Reshaping a two-helix interface against a DUF2513 protein

A tryptophan, with its broad aromatic ring, sat beside a histidine at one end of the site on this target, a DUF2513 domain-containing protein from Acidobacteriota. Elsewhere the site offered a serine-rich stretch and helices dotted with charges. All structures and binding outcomes here were computed, not measured.

Target sequence: MDAYHKVLVKIYEITGGKDNVDVDFADLLKKEGFFPSIEDIKSYLSSESWIAETSRVNIVRITHWGVAEAKRSLSNAPDPKTAIEKETRTLVNAAKDLALMAEELSGAPAKDKVKAIEAKLAAIGELVEKVKANL

Starting minibinder, 76 residues: SKEERERQYEIGLLQKNIEYLSKKIEEFKESEKKYKGNKKPSKKDEEEYDRKLLDYYIRLRKKRDKKERLEELQNQ

Here is the predicted structure of the unmutated complex.
Amino acid sequence: MDAYHKVLVKIYEITGGKDNVDVDFADLLKKEGFFPSIEDIKSYLSSESWIAETSRVNIVRITHWGVAEAKRSLSNAPDPKTAIEKETRTLVNAAKDLALMAEELSGAPAKDKVKAIEAKLAAIGELVEKVKANL
Amino acid sequence: SKEERERQYEIGLLQKNIEYLSKKIEEFKESEKKYKGNKKPSKKDEEEYDRKLLDYYIRLRKKRDKKERLEELQNQ
């Protein structure tokens, strides 16, 4: 279970799955040992629609989508079929990222954009090897 | 209806998420200016920028996907 899902599951446990319970996100991440990554984790969970920020700094609420994802994460037993479905989904998203990177490079060529593409290609190669291992 | 309430809930959430992603994308533009204006970036500065650039592309993709979903729901 990755850090994003570990934090999401903790939010689910704190709220009991209710979308109207405020959670102190900074305090939670400090207790879980993820505080240095607070902006990354907050960004990821928000962009997936699993949490919603409130008007108060670092106070968040779980959404219906976050509840569903937390339940799915808790109910999943490790098996090769489930792993390959997750890995192929991740691969599809990585391919979409690569297409955007290529579009941005074409519009304004720059060495930093090429370097980013190289890093993404390496990550895609690792994902493909993981998929092969679960076939 | 239950279905209309769920549709309106998802629309509202997508709009908030798109706004959040847009804010983070604009924040990257400031980080880009700062990094490219630094004549002597350290190796740590370069690594941090490379990570931020990758995050920027991920956010662009997520924003595009959420805009597509939002348009789909609004055309039902």
């Amino acid at each position: 279970m990755d850090a994003y899902h570990k934090v999401l599951v903790k939010i689910y446990e704190i709220t009991g799955g209710k979308d109207n319970v405020d959670v102190d996100f900074a305090d939670l991440l400090k207790k879980e040992g993820f505080f240095p990554s607070i902006e990354d984790i907050k960004s990821y969970l928000s962009s997936e629609s699993w949490i919603a920020e409130t008007s108060r700094v670092n106070i968040v609420r779980i959404t219906h989508w976050g509840v569903a994802e937390a339940k799915r994460s808790l109910s999943n037993a490790p098996d090769p079929k489930t792993a390959i479905e997750k890995e192929t989904r991740t691969l599809v998203n990585a391919a979409k990222d690569l297409a955007l990177m290529a579009e941005e490079l074409s519009g304004a060529p720059a060495k930093d954009k090429v370097k980013a593409i190289e890093a993404k290609l390496a990550a895609i190669g690792e994902l493909v090897e993981k998929v092969k291992a679960n076939l | 209806s239950k279905e209309e309430r769920e549709r309106q809930y998802e629309i509202g959430l997508l709009q908030k998420n798109i706004e959040y992603l847009s804010k983070k994308i604009e924040e990257f533009k400031e980080s880009e200016k700062k990094y490219k204006g630094n004549k002597k970036p350290s190796k740590k500065d370069e690594e941090e920028y490379d990570r931020k650039l990758l995050d920027y592309y991920i956010r662009l993709r997520k924003k595009r996907d959420k805009k597509e979903r939002l348009e789909e729901l609004q055309n039902q």

The binder's first helix lay along the target's Trp65, His64 and serines, while its second reached the charged helices. Every change below was made in the binder, starting from the best design so far, which I call the baseline.

In terms of predicted binding, Asp65Trp was a step backward. This second-helix aspartate had only grazed the target's Lys96, and with tryptophan there the binder could not be placed confidently. A bulky neutral ring may have suited that spot less than a small acid.

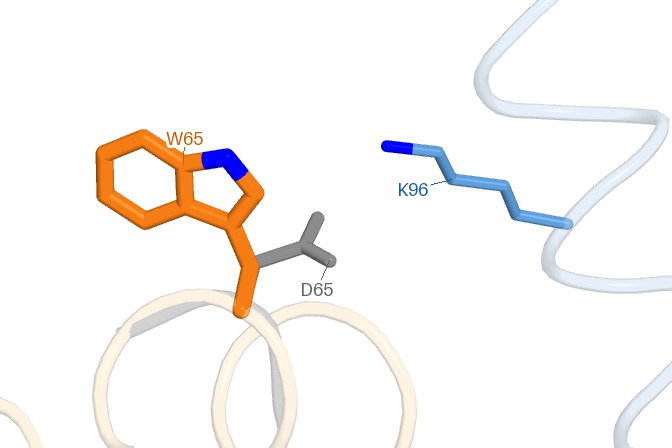
Asp65Trp on the earlier pose near target Lys96, with the old side chain gray, the new one orange and the target blue. These views use one predicted model apiece and draw its polar contacts as dashes; the text counts only contacts that most of the models share.

The predicted consequence of Tyr20Gln/Leu53Asn was weakened binding. Tyr20 had rested on the target's Ser43, Ser46 and Glu53, and Leu53 on its Asp112 and Ala116. Both helices gave up nonpolar surface and the pose became uncertain, though neither change could be singled out.

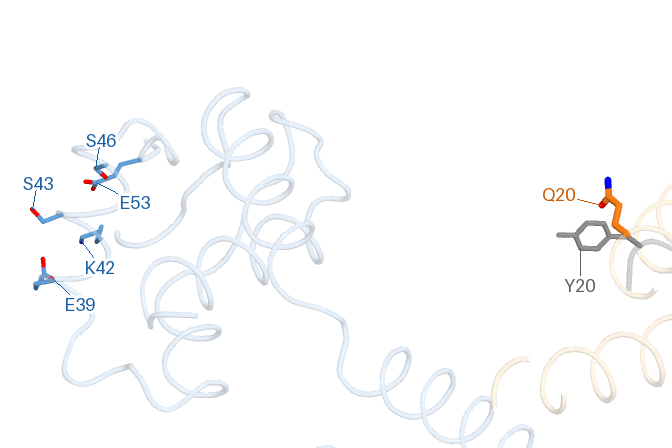
Tyr20Gln with target Glu39, Lys42, Ser43, Ser46 and Glu53.

Leu60Lys likely made a better binder and became the baseline. The leucine had hardly reached the target's Leu100 and Glu104, whereas lysine lay against Glu104 and formed a salt bridge. That pairing apparently outweighed some lost packing, including that of binder Arg61 and Arg64 on target Leu100.

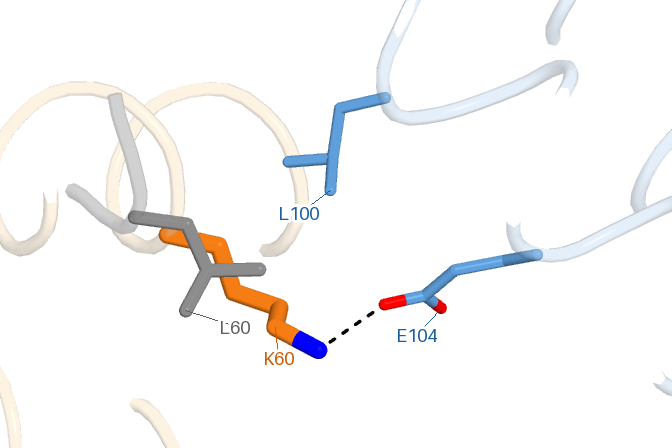
Leu60Lys with target Leu100 and Glu104.

According to the prediction, Leu53Glu made the binder far worse at holding the target. Leucine had covered the target's Asp112 and Ala116, and no reliable pose emerged with glutamate. Since the earlier asparagine variant also failed to settle, the position probably needed nonpolar packing, and an acid may additionally have been repelled by Asp112.

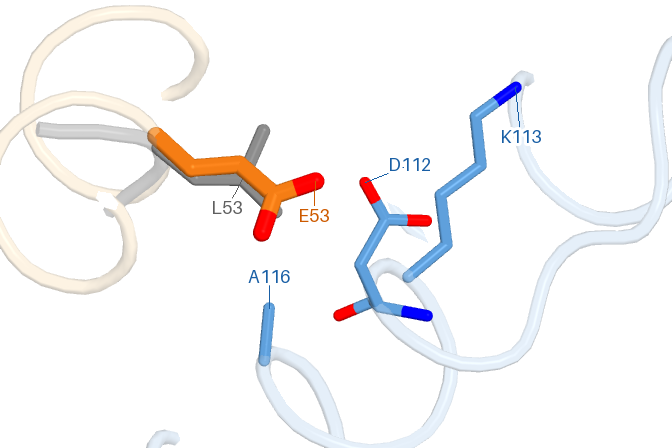
Leu53Glu on the earlier pose with target Asp112, Lys113 and Ala116.

For modelled binding, Asn17Gly/Leu21Lys was an improvement, and both first-helix changes were kept. Glycine gave up the asparagine's hydrogen bond to target Ser49, but the binder's Leu13 backbone now bonded to that serine, and its Glu10 to target His64. Leu21 had made no lasting contact, while lysine lay on target Ser47 and paired with Glu48. The new charge pair, a closer fit allowed by glycine, or both could have helped.

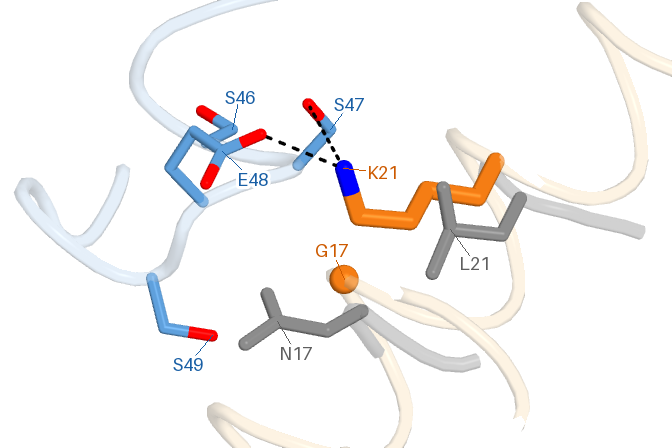
Asn17Gly/Leu21Lys with target Ser46, Ser47, Glu48 and Ser49.

Lys21Leu/Lys66Asn resulted in greatly weakened predicted binding. Lys21 lost its salt bridge to target Glu48. Lys66, on the second helix, had hydrogen-bonded to target Ser49 and the backbone of Ser47 and Glu48, and the shorter asparagine held none of these. The pose shifted, and binder Glu10 left target His64 and Trp65. The lysines may together have anchored this stretch.

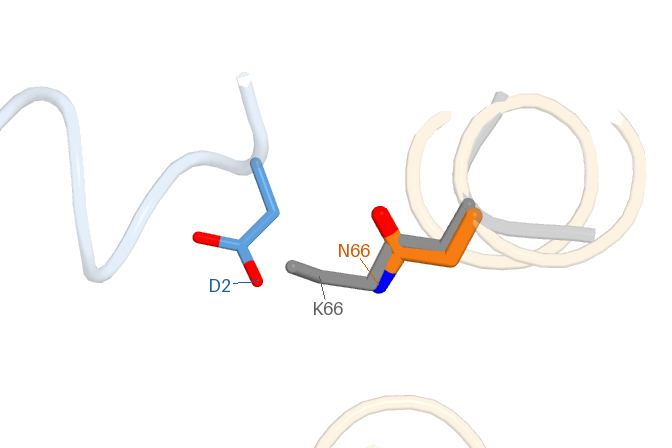
Lys66Asn with target Asp2, the old binder laid onto the new pose.

Leu13Gln/Tyr56Phe was likely a much poorer binder than the baseline. Leu13 had nestled against the target's Ala52, Thr63 and Trp65, while polar glutamine merely brushed nearby residues, and binder Leu14 also came off Trp65. Phenylalanine lacked the hydroxyl through which Tyr56 had bonded to target Glu104. Either loss could have been costly.

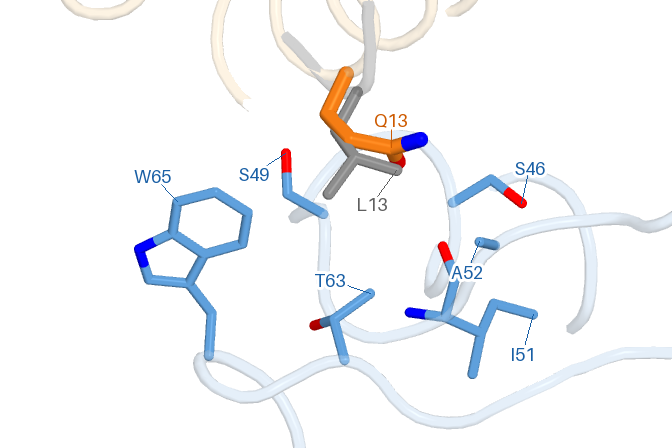
Leu13Gln with target Ser46, Ser49, Ile51, Ala52, Thr63 and Trp65.

The prediction had Arg61Ser leaving the binder far worse at holding the target. Arginine had stretched across the target's Asn93, Lys96 and Asp97, forming a salt bridge with the last. Serine still hydrogen-bonded to Asp97, but that evidently could not replace the charge and reach of arginine.

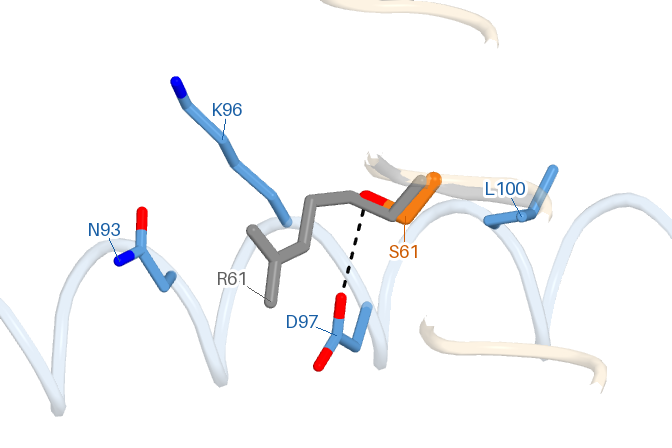
Arg61Ser with target Asn93, Lys96, Asp97 and Leu100.

In terms of expected binding, Arg64His/Asp65Lys was a large step backward. In the baseline, binder Arg64 paired with target Glu103 and binder Asp65 with target Lys96. Neither replacement kept a steady contact. Histidine is shorter and mostly neutral, and lysine put a positive charge near another, so both plausibly spoiled the charge match.

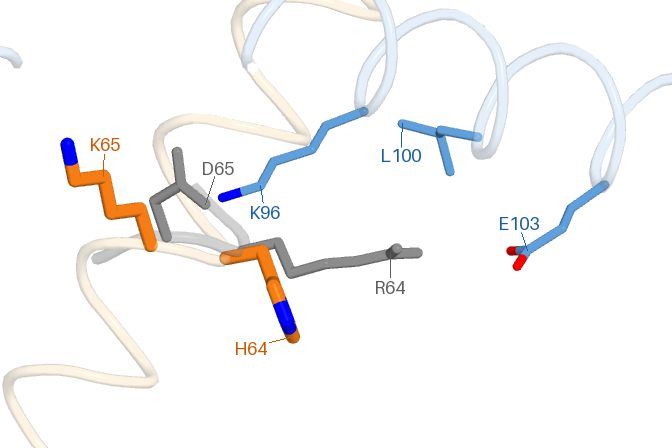
Arg64His/Asp65Lys with target Lys96, Leu100 and Glu103.

The computed consequence of Tyr20Leu was strengthened binding, making it the new baseline. Leucine kept the packing on target Ser46 and Ser47 but dropped the tyrosine's contact with Ser43 and hydrogen bond to Glu53. Those losses do not explain a gain, though a compact, helix-friendly nonpolar residue may have fitted better.

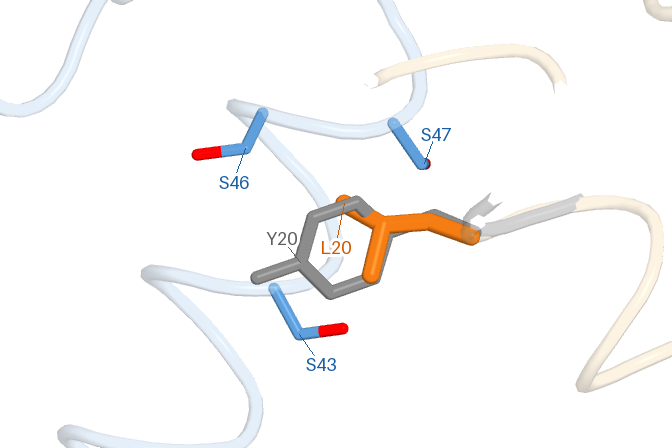
Tyr20Leu with target Ser43, Ser46 and Ser47, the old binder laid onto the new pose.

Leu20Thr/Ile58Lys likely gave a far poorer binder. Threonine, shorter and less comfortable in a helix, retained target Ser47 but lost Ser46. On the second helix, Ile58 had touched target Glu85, whereas lysine only skimmed Asp97. The cost could not be divided between them.

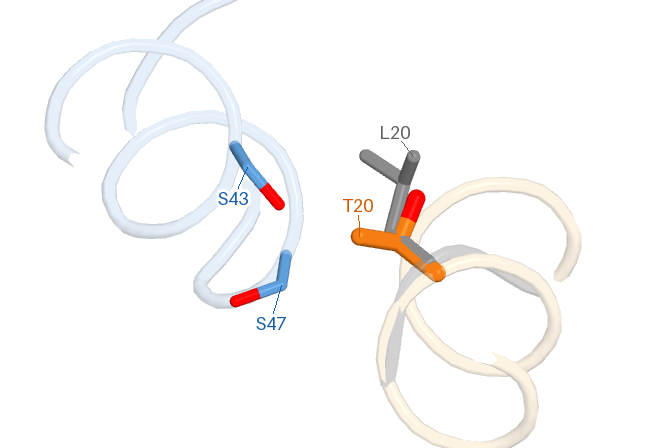
Leu20Thr with target Ser43 and Ser47, the old binder laid onto the new pose.

According to the model, Tyr9Phe/Lys21Arg made the binder much worse at holding the target. Yet phenylalanine still lay on target Ala52, and arginine kept the contact with Ser47 and the salt bridge to Glu48. The contacts left this drop unexplained, a reminder that conservative swaps are not automatically safe.

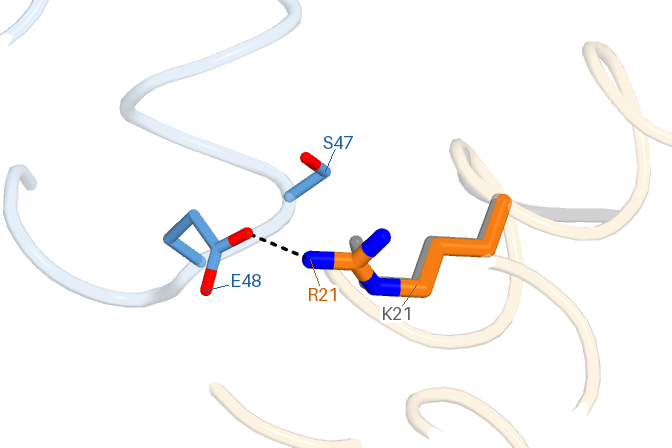
Lys21Arg with target Ser47 and Glu48, the old binder laid onto the new pose.

For predicted binding, Ile58Thr was neither a gain nor a loss. It traded packing on target Glu85 for a hydrogen bond to Asp97, apparently an even exchange, and the baseline kept isoleucine.

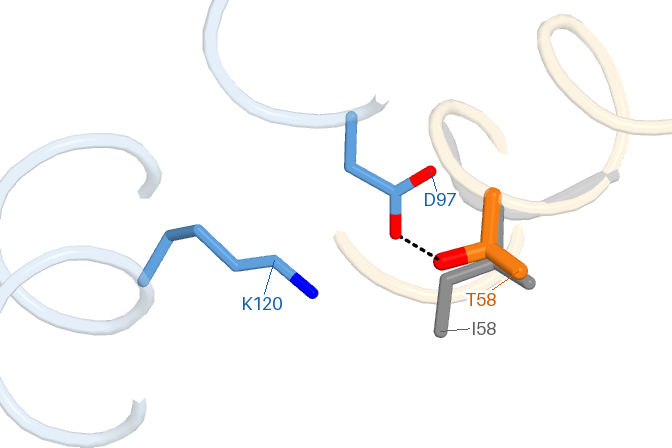
Ile58Thr with target Asp97 and Lys120, the old binder laid onto the new pose.

Lys40Asn/Ile58Thr resulted in preserved binding in the prediction. Position 40, in the binder's loop, had no steady hold on the target with either residue, and threonine again bonded to target Asp97. Some added second-helix packing brought no clear benefit, and neither change was kept.

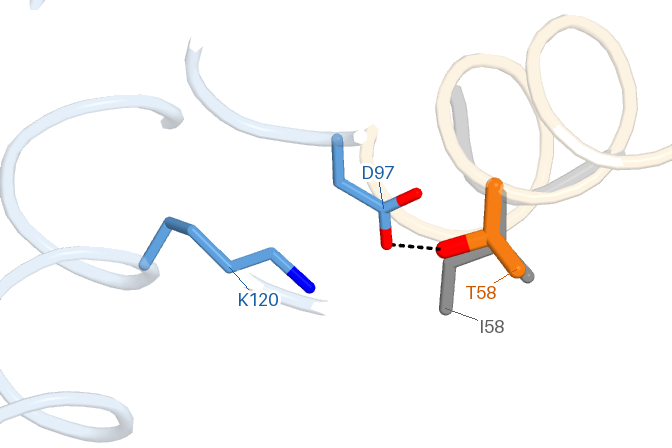
Ile58Thr from the double variant with target Asp97 and Lys120, the old binder laid onto the new pose.

Glu10Tyr/Asp50Ser was likely on par with the baseline and was not carried forward. Tyrosine stayed on target Trp65 but lost the glutamate's hydrogen bond to His64. Serine dropped Asp50's salt bridge to target Arg89 and hydrogen bond to Asn93. Those polar links may have been dispensable, or ring packing may have compensated.

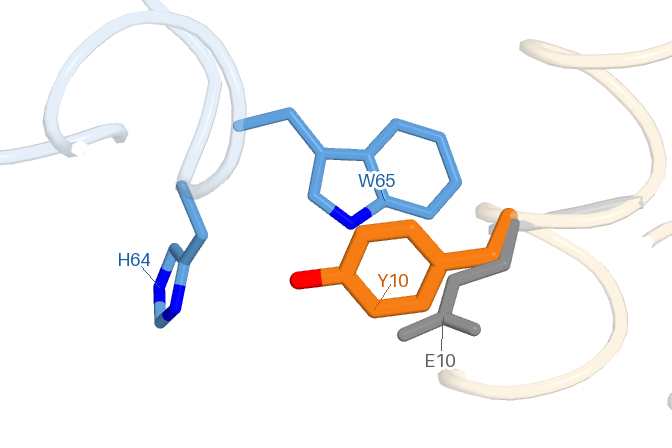
Glu10Tyr with target His64 and Trp65, the old binder laid onto the new pose.

According to the prediction, Glu10Asp/Tyr49Phe made the binder better at holding the target, and both changes were kept. Aspartate preserved the hydrogen bond to target His64 and the packing on His64 and Trp65 with a shorter, less flexible side chain. On the second helix, Tyr49 had no stable contact in the baseline, while phenylalanine settled against target Asp112. Either could have supplied the gain.

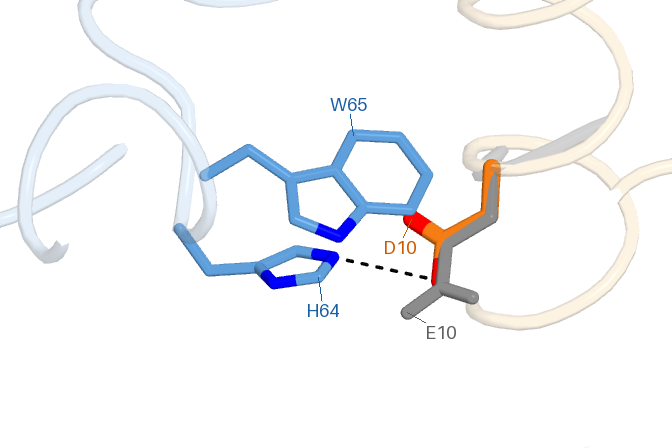
Glu10Asp with target His64 and Trp65, the old binder laid onto the new pose.

That variant was the best overall, carrying Glu10Asp/Asn17Gly/Tyr20Leu/Leu21Lys/Tyr49Phe/Leu60Lys. It had a confidently modelled interface and was predicted to bind far better than the start.

Final sequence: SKEERERQYDIGLLQKGIELKSKKIEEFKESEKKYKGNKKPSKKDEEEFDRKLLDYYIRKRKKRDKKERLEELQNQ

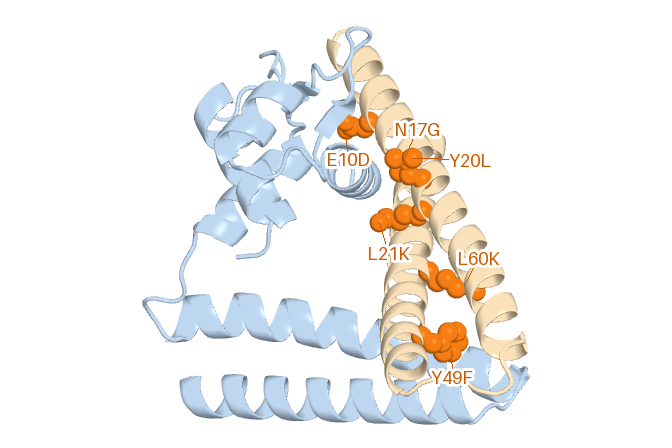
The final complex, with the target pale blue, the binder pale orange and side chains that differ from the start as orange spheres.

On the binder's first helix, the predictions favored leucines at 13 and 14 against target Trp65, and leucine at 20 over Ser46 and Ser47. They favored a short acid at 10 by target His64 and glycine at 17, although each was tested only alongside another change. Lysines at 21 and 66 suited the target's Glu48 and the adjoining backbone.

On the second helix, they favored nonpolar Phe49 and Leu53 at the target's Asp112 and Ala116 patch, followed by a run of complementary polar groups. Binder Tyr56 and Lys60 met target Glu104, binder Arg61 met target Asp97, and binder Asp65 met target Lys96. The clearest single-change evidence supported Leu20, Leu53, Lys60, Arg61 and Asp65, while positions 40 and 58 tolerated asparagine and threonine respectively. The things to avoid, as far as the predictions went, were polar replacements for the packing leucines, shortening the basic side chains that reached the target, and bulk or positive charge facing its Lys96.